Engineer: The target is ribosome hibernation promoting factor from Moraxellaceae, possibly just one domain, and the binder is an 83-residue minibinder.

Target: MQIKISGHHVSVSPEMESSVHDKLAKVERHFDHINSMQVIFSKENHHSDSSYDGRKGLANHKAEVILRVPGSELFAQATADNVQTTLDLLVDKLDRQIVRHKERLKNHSNQTHHQQFALE

Starting binder: SNPVVINPEEMDADDLADSMSHLLRRLARRFPREVRRMRRLVRRFERAMERASPREQRRHLRRFRRQAIRFLQRILRLKRAAQ

Co-folded model of the target and the binder:
Amino acid sequence: MQIKISGHHVSVSPEMESSVHDKLAKVERHFDHINSMQVIFSKENHHSDSSYDGRKGLANHKAEVILRVPGSELFAQATADNVQTTLDLLVDKLDRQIVRHKERLKNHSNQTHHQQFALE
Amino acid sequence: SNPVVINPEEMDADDLADSMSHLLRRLARRFPREVRRMRRLVRRFERAMERASPREQRRHLRRFRRQAIRFLQRILRLKRAAQ
């Protein structure tokens, strides 16, 4: 599995790279084959609340993952006040999407009352 | 590239909003009007879910699922018409 790590207006430290490998490599145990993973770090700006407490603005670390598997691309993102928590949340979200994707593959068809959309 | 797979009725609120936002970035060049409209609906949904009670959250999610389905169906129709 290829893991590409980048930052959008954020420097990616060796510690961040190590954390990605430590936490996200476990995703491979859920799939026989993962083509690639792209992890993008960025900072969030918070503008939505004029009564905003400065300490709440510390939830400004964002991480996105694009997971490419045979025939599909899966996406998850998370925001928290530090890199480690952000990656932990991201792993939880990605695990849920992987489980659902695997269940869809086993069934080979959509349920009649649940629509699936695949768009390039 | 591989398709983005979205299951509007099976995904929870966070997963659906995140997956739609990702898809909208990919579609923005080809379908700018449709993407702009759907981005407004995503933002409206996210704002509505803030401080919403559990009952209100379920109502907002049902509406957002229908909006996502209508959008996805429209994009598929437009792609077919361009062939």
């Amino acid at each position: 599995m290829q893991i590409k790590i980048s930052g959008h207006h954020v420097s990616v430290s060796p510690e961040m790279e190590s954390s990605v490998h430590d936490k996200l490599a476990k995703v491979e145990r859920h799939f026989d084959h993962i083509n690639s993973m792209q992890v993008i770090f960025s900072k969030e700006n918070h503008h939505s609340d004029s009564s905003y407490d400065g300490r709440k603005g510390l939830a400004n670390h964002k991480a996105e993952v694009i997971l490419r598997v045979p025939g599909s691309e899966l996406f998850a993102q998370a925001t928290a006040d530090n890199v480690q928590t952000t990656l932990d949340l991201l792993v939880d979200k990605l695990d849920r999407q992987i489980v659902r994707h695997k269940e869809r593959l086993k069934n080979h068809s959509n349920q009649t009352h649940h629509q699936q959309f695949a768009l390039e | 590239s591989n398709p983005v797979v979205i299951n509007p009725e099976e995904m929870d609120a966070d997963d659906l909003a995140d997956s739609m936002s990702h898809l909208l970035r990919r579609l923005a060049r080809r379908f700018p009007r449709e993407v702009r409209r759907m981005r407004r609906l995503v933002r409206r949904f996210e704002r509505a879910m803030e401080r919403a009670s559990p009952r209100e959250q379920r109502r907002h999610l049902r509406r957002f699922r229908r909006q996502a389905i209508r959008f996805l169906q429209r994009i598929l129709r437009l792609k077919r018409a361009a062939q």

What is the site like?

Analyst: The target offers strands bearing Glu73, Phe75 and Gln77, a basic helix with Lys93, Arg96 and Arg100, and an end strand with Phe117 and Leu119. From here on, residues are the binder's unless assigned to the target. All structures and binding effects are computed predictions, not measurements.

Engineer: Each trial modifies the best design so far, the parent. What does Asn7Ser+Asp12Leu do?

Analyst: It is predicted to bind far more weakly, so the parent stays. In the parent, Asn7 touches target Arg104 and Gln116, and Asp12 forms a salt bridge with target Arg96. Leucine cannot pair that way, but without a reliable model of the variant, the cause is uncertain.

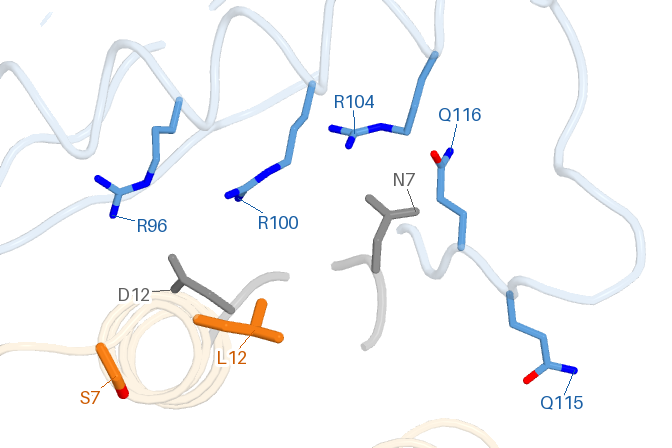
Asn7Ser+Asp12Leu overlaid on the parent's pose near target Arg96 and Arg104, with old side chains gray, new ones orange and target residues blue. Throughout, dashed lines are the polar contacts of just the one model drawn; the text goes by what most predictions agree on, which may be fewer bonds.

Engineer: And Pro3Ala+Val4Ile+Glu10Asp+His22Leu?

Analyst: Predicted binding is much weaker, with no dependable placement. The parent's Pro3 and Val4 make backbone hydrogen bonds to target Glu73 and Leu119. His22, in the first helix, also hydrogen-bonds to target Glu73, which leucine's side chain cannot do.

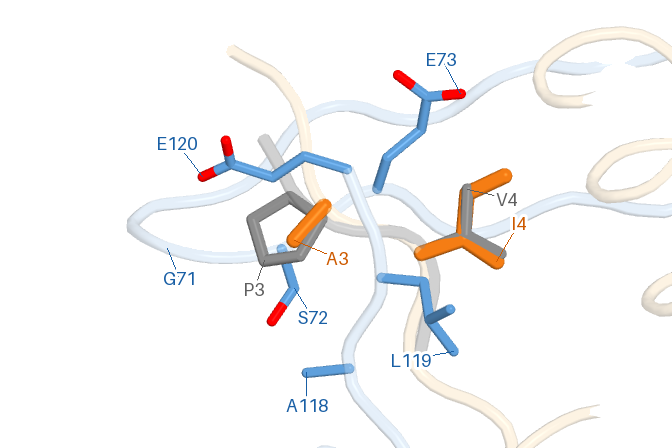
Pro3Ala and Val4Ile overlaid on the parent's pose beside target Glu73 and Leu119.

Engineer: What about Pro3Gly+Glu10Lys+Asp18Ala+Arg26Gln?

Analyst: This is expected to reduce affinity sharply, and the pose is uncertain. Asp18 and Arg26 give up the charges that pair with target Lys93 and Glu73, while glycine may loosen the loop.

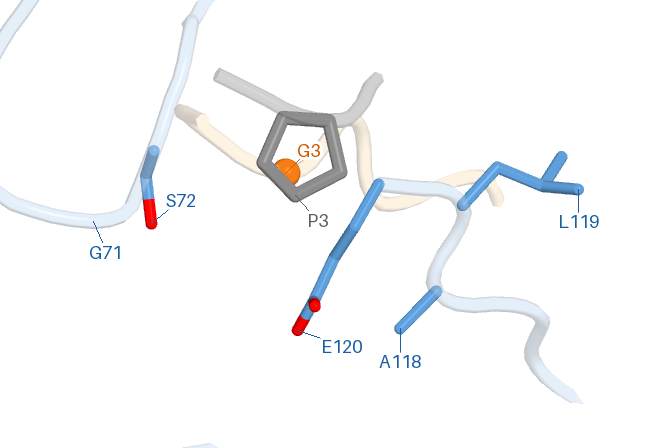
Pro3Gly near target Gly71 and Ala118.

Engineer: How does Val4Phe+Glu9Ser+Glu10Asn+Leu23Tyr fare?

Analyst: It is expected to be a weaker binder. Val4 and Leu23 both meet target Leu119 in the parent, so aromatic rings might crowd it, though no trustworthy pose shows this.

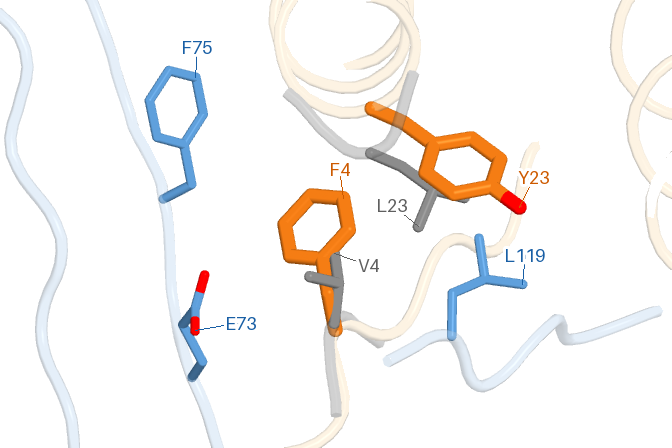
Val4Phe and Leu23Tyr around target Phe75 and Leu119.

Engineer: And Pro8Met+Asp12Trp+His22Val+Ile75Trp?

Analyst: Predicted binding is far weaker, and the variant cannot be placed reliably. Valine lacks the ring His22 lays against target Ile66 and Phe75, and tryptophan adds bulk where Ile75 meets target Leu119. Any of these replacements could contribute.

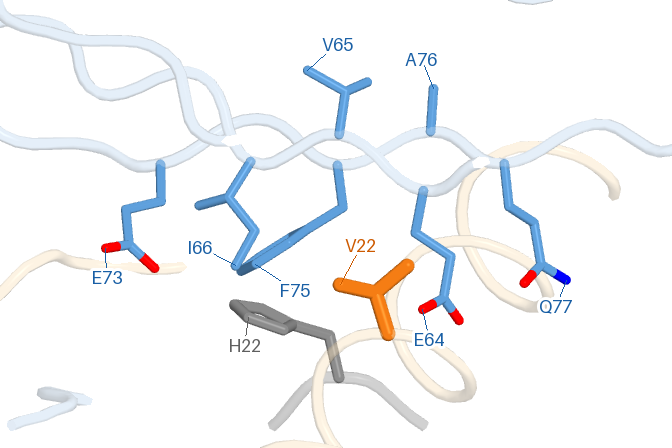
His22Val facing target Ile66, Glu73 and Phe75.

Engineer: What does Ser21Thr+Gln57Arg give?

Analyst: It is predicted to bind more tightly and becomes the parent. Neither original residue holds a steady contact. Thr21 only grazes target Gln77, and Arg57 has no lasting partner, so contacts do not explain the gain.

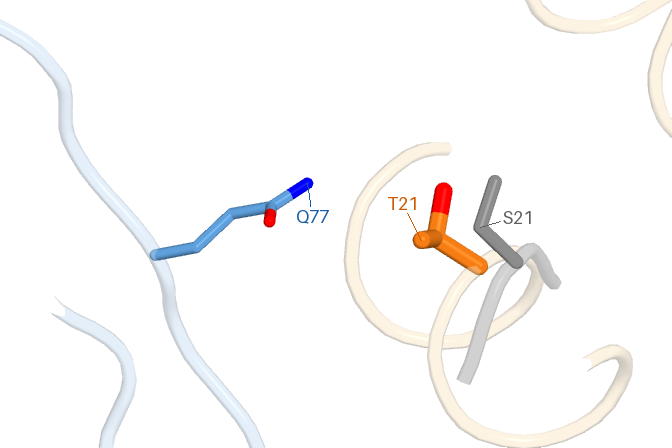
Ser21Thr near target Gln77.

Engineer: How about Asn2Tyr+Val5Ile+Glu9Gly+Arg26Lys?

Analyst: These are expected to enhance affinity, and all are carried forward. Tyr2 trades hydrogen bonds to the target backbone for packing that extends to target Asn35 and Arg68. The longer Ile5, in the binder's strand, now reaches target Arg104. Gly9 gives up a hydrogen bond to target His114, while Lys26 keeps the salt bridge to target Glu73. Broader packing may outweigh the lost bonds.

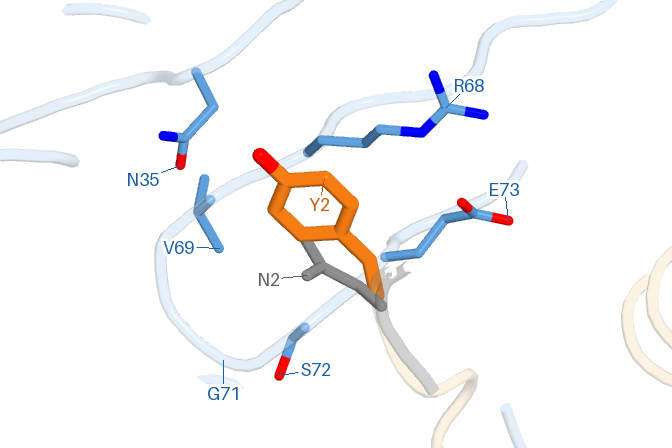
Asn2Tyr among target Asn35, Arg68 and Ser72.

Engineer: And Tyr2Pro+Pro8Val+His22Gly+Ile69Arg?

Analyst: Predicted binding is weaker. Pro2 retains only target Arg68 and Ser72, and Gly22 loses histidine's hydrogen bond and most of its packing. Val8 and Arg69 add hydrogen bonds to target Gln115, apparently too little to compensate.

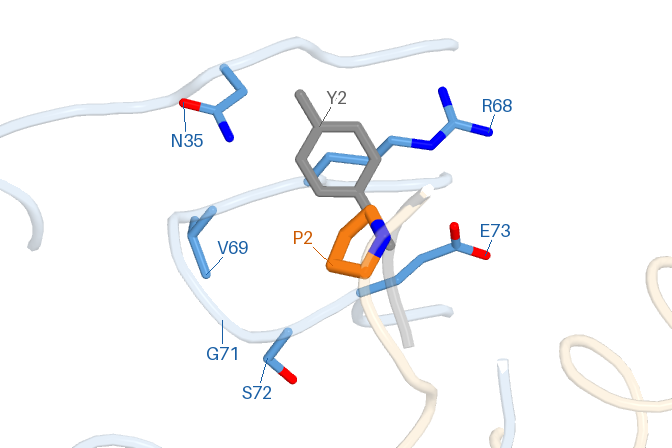
Tyr2Pro beside target Arg68 and Ser72.

Engineer: What happens with Asp14Asn+Lys26Asn+Leu27Val+Ile69Val?

Analyst: The variant is expected to be a much weaker binder. Short, neutral Asn26 loses the salt bridge to target Glu73, a plausible cause. Positions 14 and 27 lose faint contacts, while Val69 still meets target Phe117.

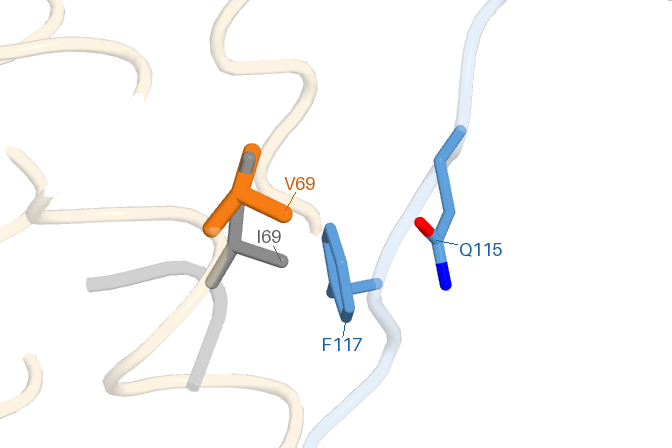
Ile69Val near target Gln115 and Phe117.

Engineer: And Tyr2Asn+Asp14Glu+Ser19Ile?

Analyst: It is predicted to bind more weakly. Asn2 regains its hydrogen bonds but packs less widely than tyrosine, and Ile5 loses target Arg104. Yet Glu14 forms a salt bridge with target Lys93 and Ile19 reaches target Phe75, so the contacts give no clear explanation.

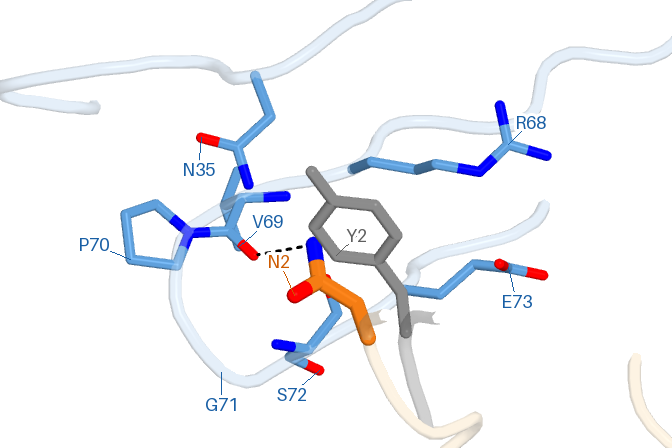
Tyr2Asn near target Val69 and Ser72.

Engineer: What about Tyr2Asn+Asp12Pro+Ser19Ile?

Analyst: Predicted binding is stronger, making this the parent. Asn2 hydrogen-bonds to target Asn35 and the backbone of target Val69. Ile19 brings a hydrophobic side chain to target Phe75, where serine only brushed target Gln97. Pro12 gives up the salt bridge to target Arg96 but may stiffen the loop. Compared with the previous trial, the advantage lies in having Pro12, keeping Asp14, or both.

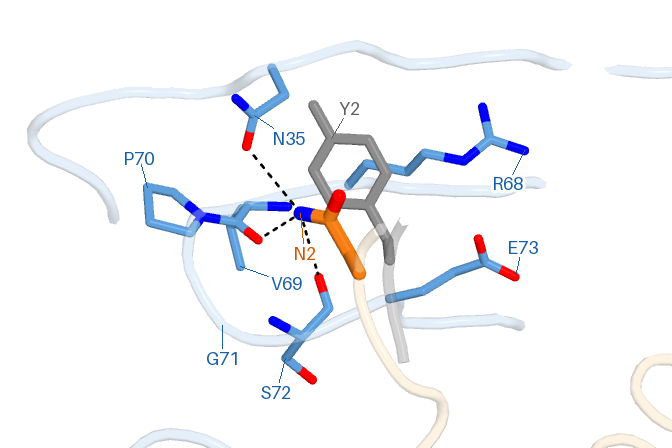
Tyr2Asn beside target Asn35, Arg68 and Val69.

Engineer: How does Asp14Tyr+Glu50Gln+Leu72Phe+Leu76Met do?

Analyst: It is expected to reduce affinity greatly. In this parent, Asp14 pairs with target Lys93 and Arg96, and tyrosine exchanges both salt bridges for contact with target Tyr52. Position 50 stays marginal. Phe72 and Met76, in the third helix, still meet target Phe117 and Leu119, though perhaps with a poorer fit.

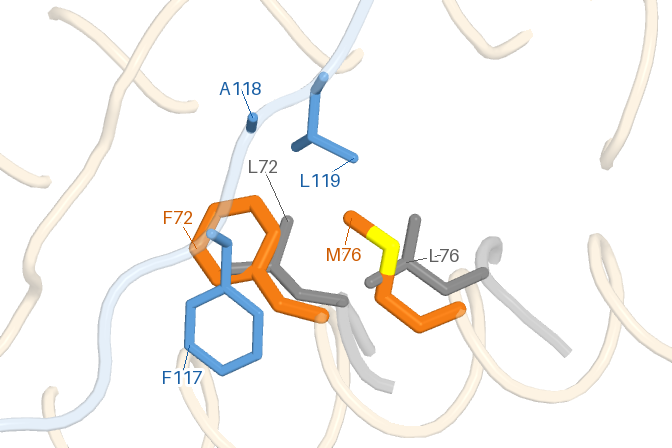
Leu72Phe and Leu76Met against target Phe117 and Leu119.

Engineer: And Asp18Gln+Ile19Leu?

Analyst: Predicted binding is far weaker, with no convincing pose. Asp18 engages target Gln77 and Lys93, and glutamine lacks the charge for the latter. Leucine may also sit differently against target Phe75.

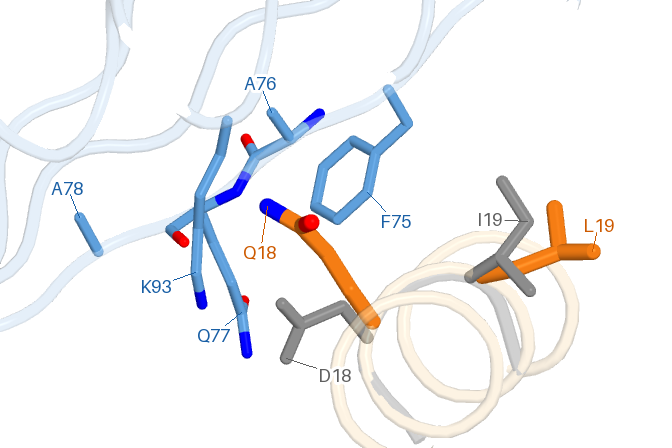
Asp18Gln+Ile19Leu overlaid on the parent's pose near target Phe75, Gln77 and Lys93.

Engineer: What does Val4Asp+Asp18Ser+Leu76Ala+Lys79Val do?

Analyst: It is predicted to bind much more weakly, and its placement is unresolved. Asp4 would bring like charge near target Glu73, and Ala76 offers less hydrophobic surface. Ser18 cannot keep the salt bridge, and Val79 replaces a lysine that hydrogen-bonds to the backbone of target Glu120.

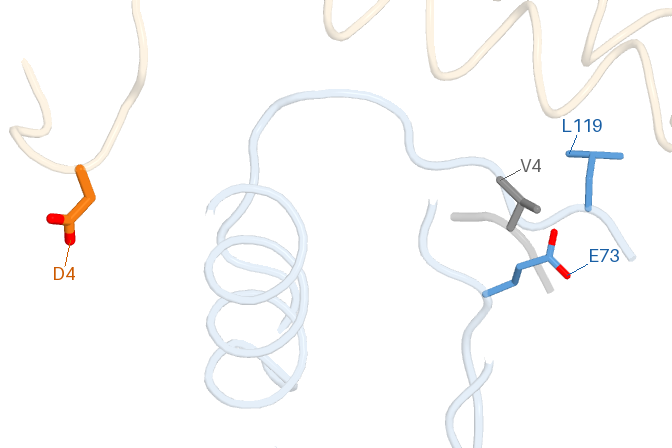
Val4Asp overlaid on the parent's pose near target Glu73 and Leu119.

Engineer: And Asn2Tyr+Pro3Phe+Pro12Gly?

Analyst: This is expected to be a far weaker binder, and no reliable pose emerges. Tyr2 was accommodated earlier, so suspicion falls more on losing the prolines, especially Pro3, which nestles against target Gly71 and Ala118.

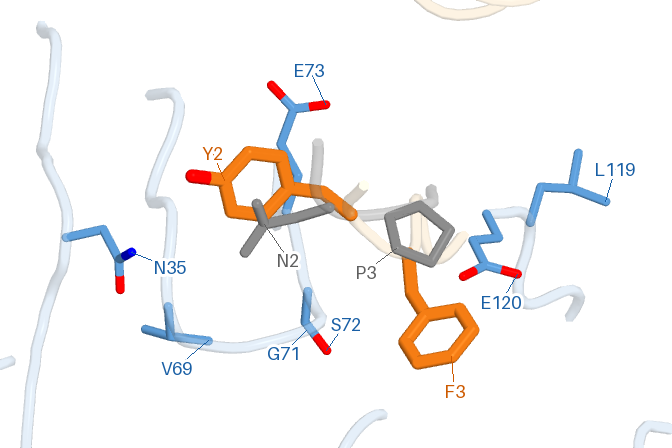
Asn2Tyr and Pro3Phe near target Asn35, Gly71 and Glu73.

Engineer: How about Glu50Arg+Leu72Ile?

Analyst: Predicted binding is much weaker. Position 50 remains peripheral despite the charge reversal, and Ile72 keeps target Phe117 and Leu119. Elsewhere, Asn2 and Asp15 lose hydrogen bonds to target Asn35 and Gln97. A subtle shift is possible, but the contacts hardly explain so large a drop.

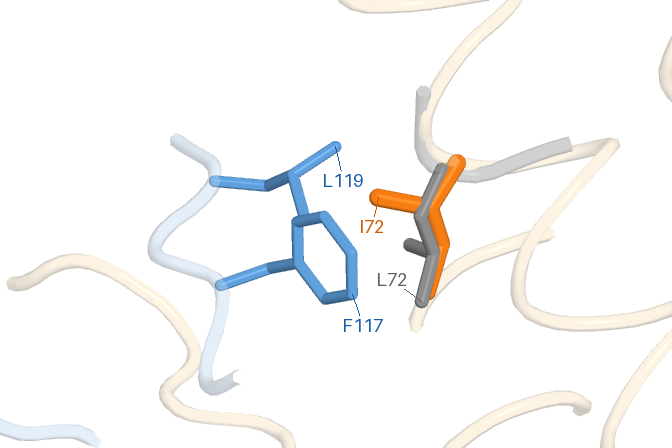
Leu72Ile against target Phe117 and Leu119.

Engineer: And Asn7Tyr+Gly9Ser+Leu72Ile?

Analyst: These are expected to reduce affinity. Tyr7 leaves target Gln116 for target Arg100 and Arg104, while Ile5 loses the latter. Ser9 makes little contact, and the same two hydrogen bonds disappear. Isoleucine's branching may suit helical position 72 less well, though it is never tested alone.

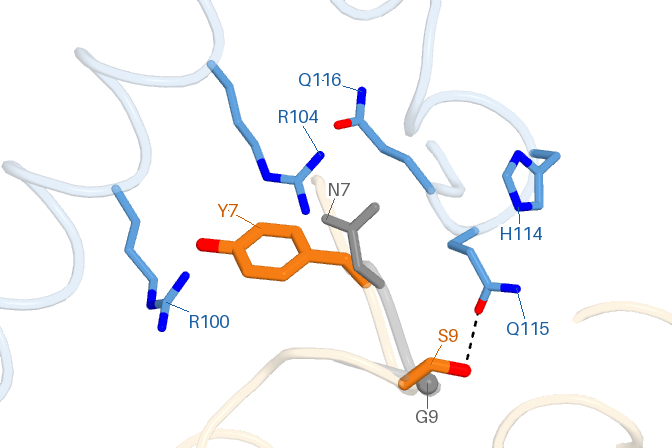
Asn7Tyr and Gly9Ser near target Arg100, Arg104 and Gln115.

Engineer: What about Val4Ile+Glu10Asp+Gln73Arg?

Analyst: It is predicted to bind more weakly. Ile4 keeps valine's contacts, Asp10 swaps a hydrogen bond to target Thr112 for a salt bridge with target Arg100, and Arg73 adds a hydrogen bond to target Gln115. Asn2 and Asp15 again lose their bonds, which may offset these gains.

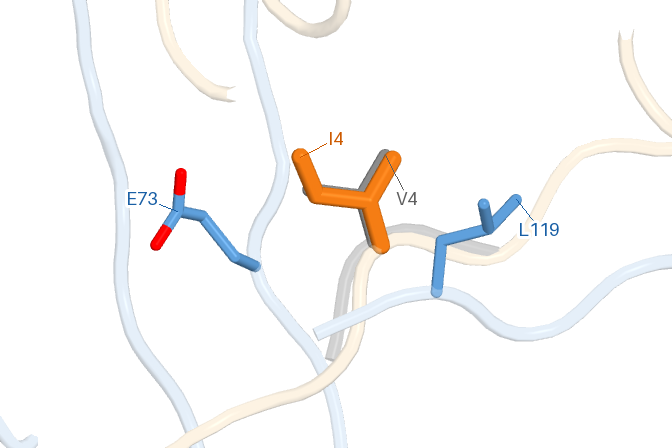
Val4Ile beside target Glu73 and Leu119.

Engineer: Which design is best overall?

Analyst: The parent from the Tyr2Asn+Asp12Pro+Ser19Ile trial, which is predicted to bind far more tightly than the start, with a confidently modelled interface. Its net replacements are Val5Ile+Glu9Gly+Asp12Pro+Ser19Ile+Ser21Thr+Arg26Lys+Gln57Arg.

Final binder: SNPVIINPGEMPADDLADIMTHLLRKLARRFPREVRRMRRLVRRFERAMERASPRERRRHLRRFRRQAIRFLQRILRLKRAAQ

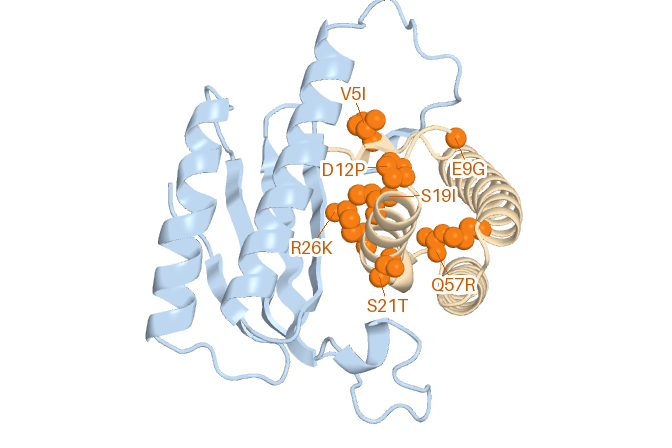
The final complex, with the target pale blue, the binder pale orange and side chains that differ from the start as orange spheres.

Engineer: So what does this target want from a binder?

Analyst: The predictions favor a short strand whose Val4 and Ile6 pair with the backbone of target Leu119 and Phe117, with Leu23, Ile69, Leu72 and Leu76 packed around those target side chains. Pro3 precedes the strand, and position 2 accepts asparagine or tyrosine depending on context.

Along the first helix, they favor aspartates at 14, 15 and 18 facing the target's basic helix, Ile19 and His22 against target Phe75, and positive charges at 25 and 26 for target Glu64 and Glu73.

They disfavor neutralizing positions 14, 18 or 26, replacing Pro3 or His22, and reshaping Val4 or Leu72, and extra polar contacts alone do not assure stronger predicted binding. Since every trial combines replacements, these preferences remain inferences.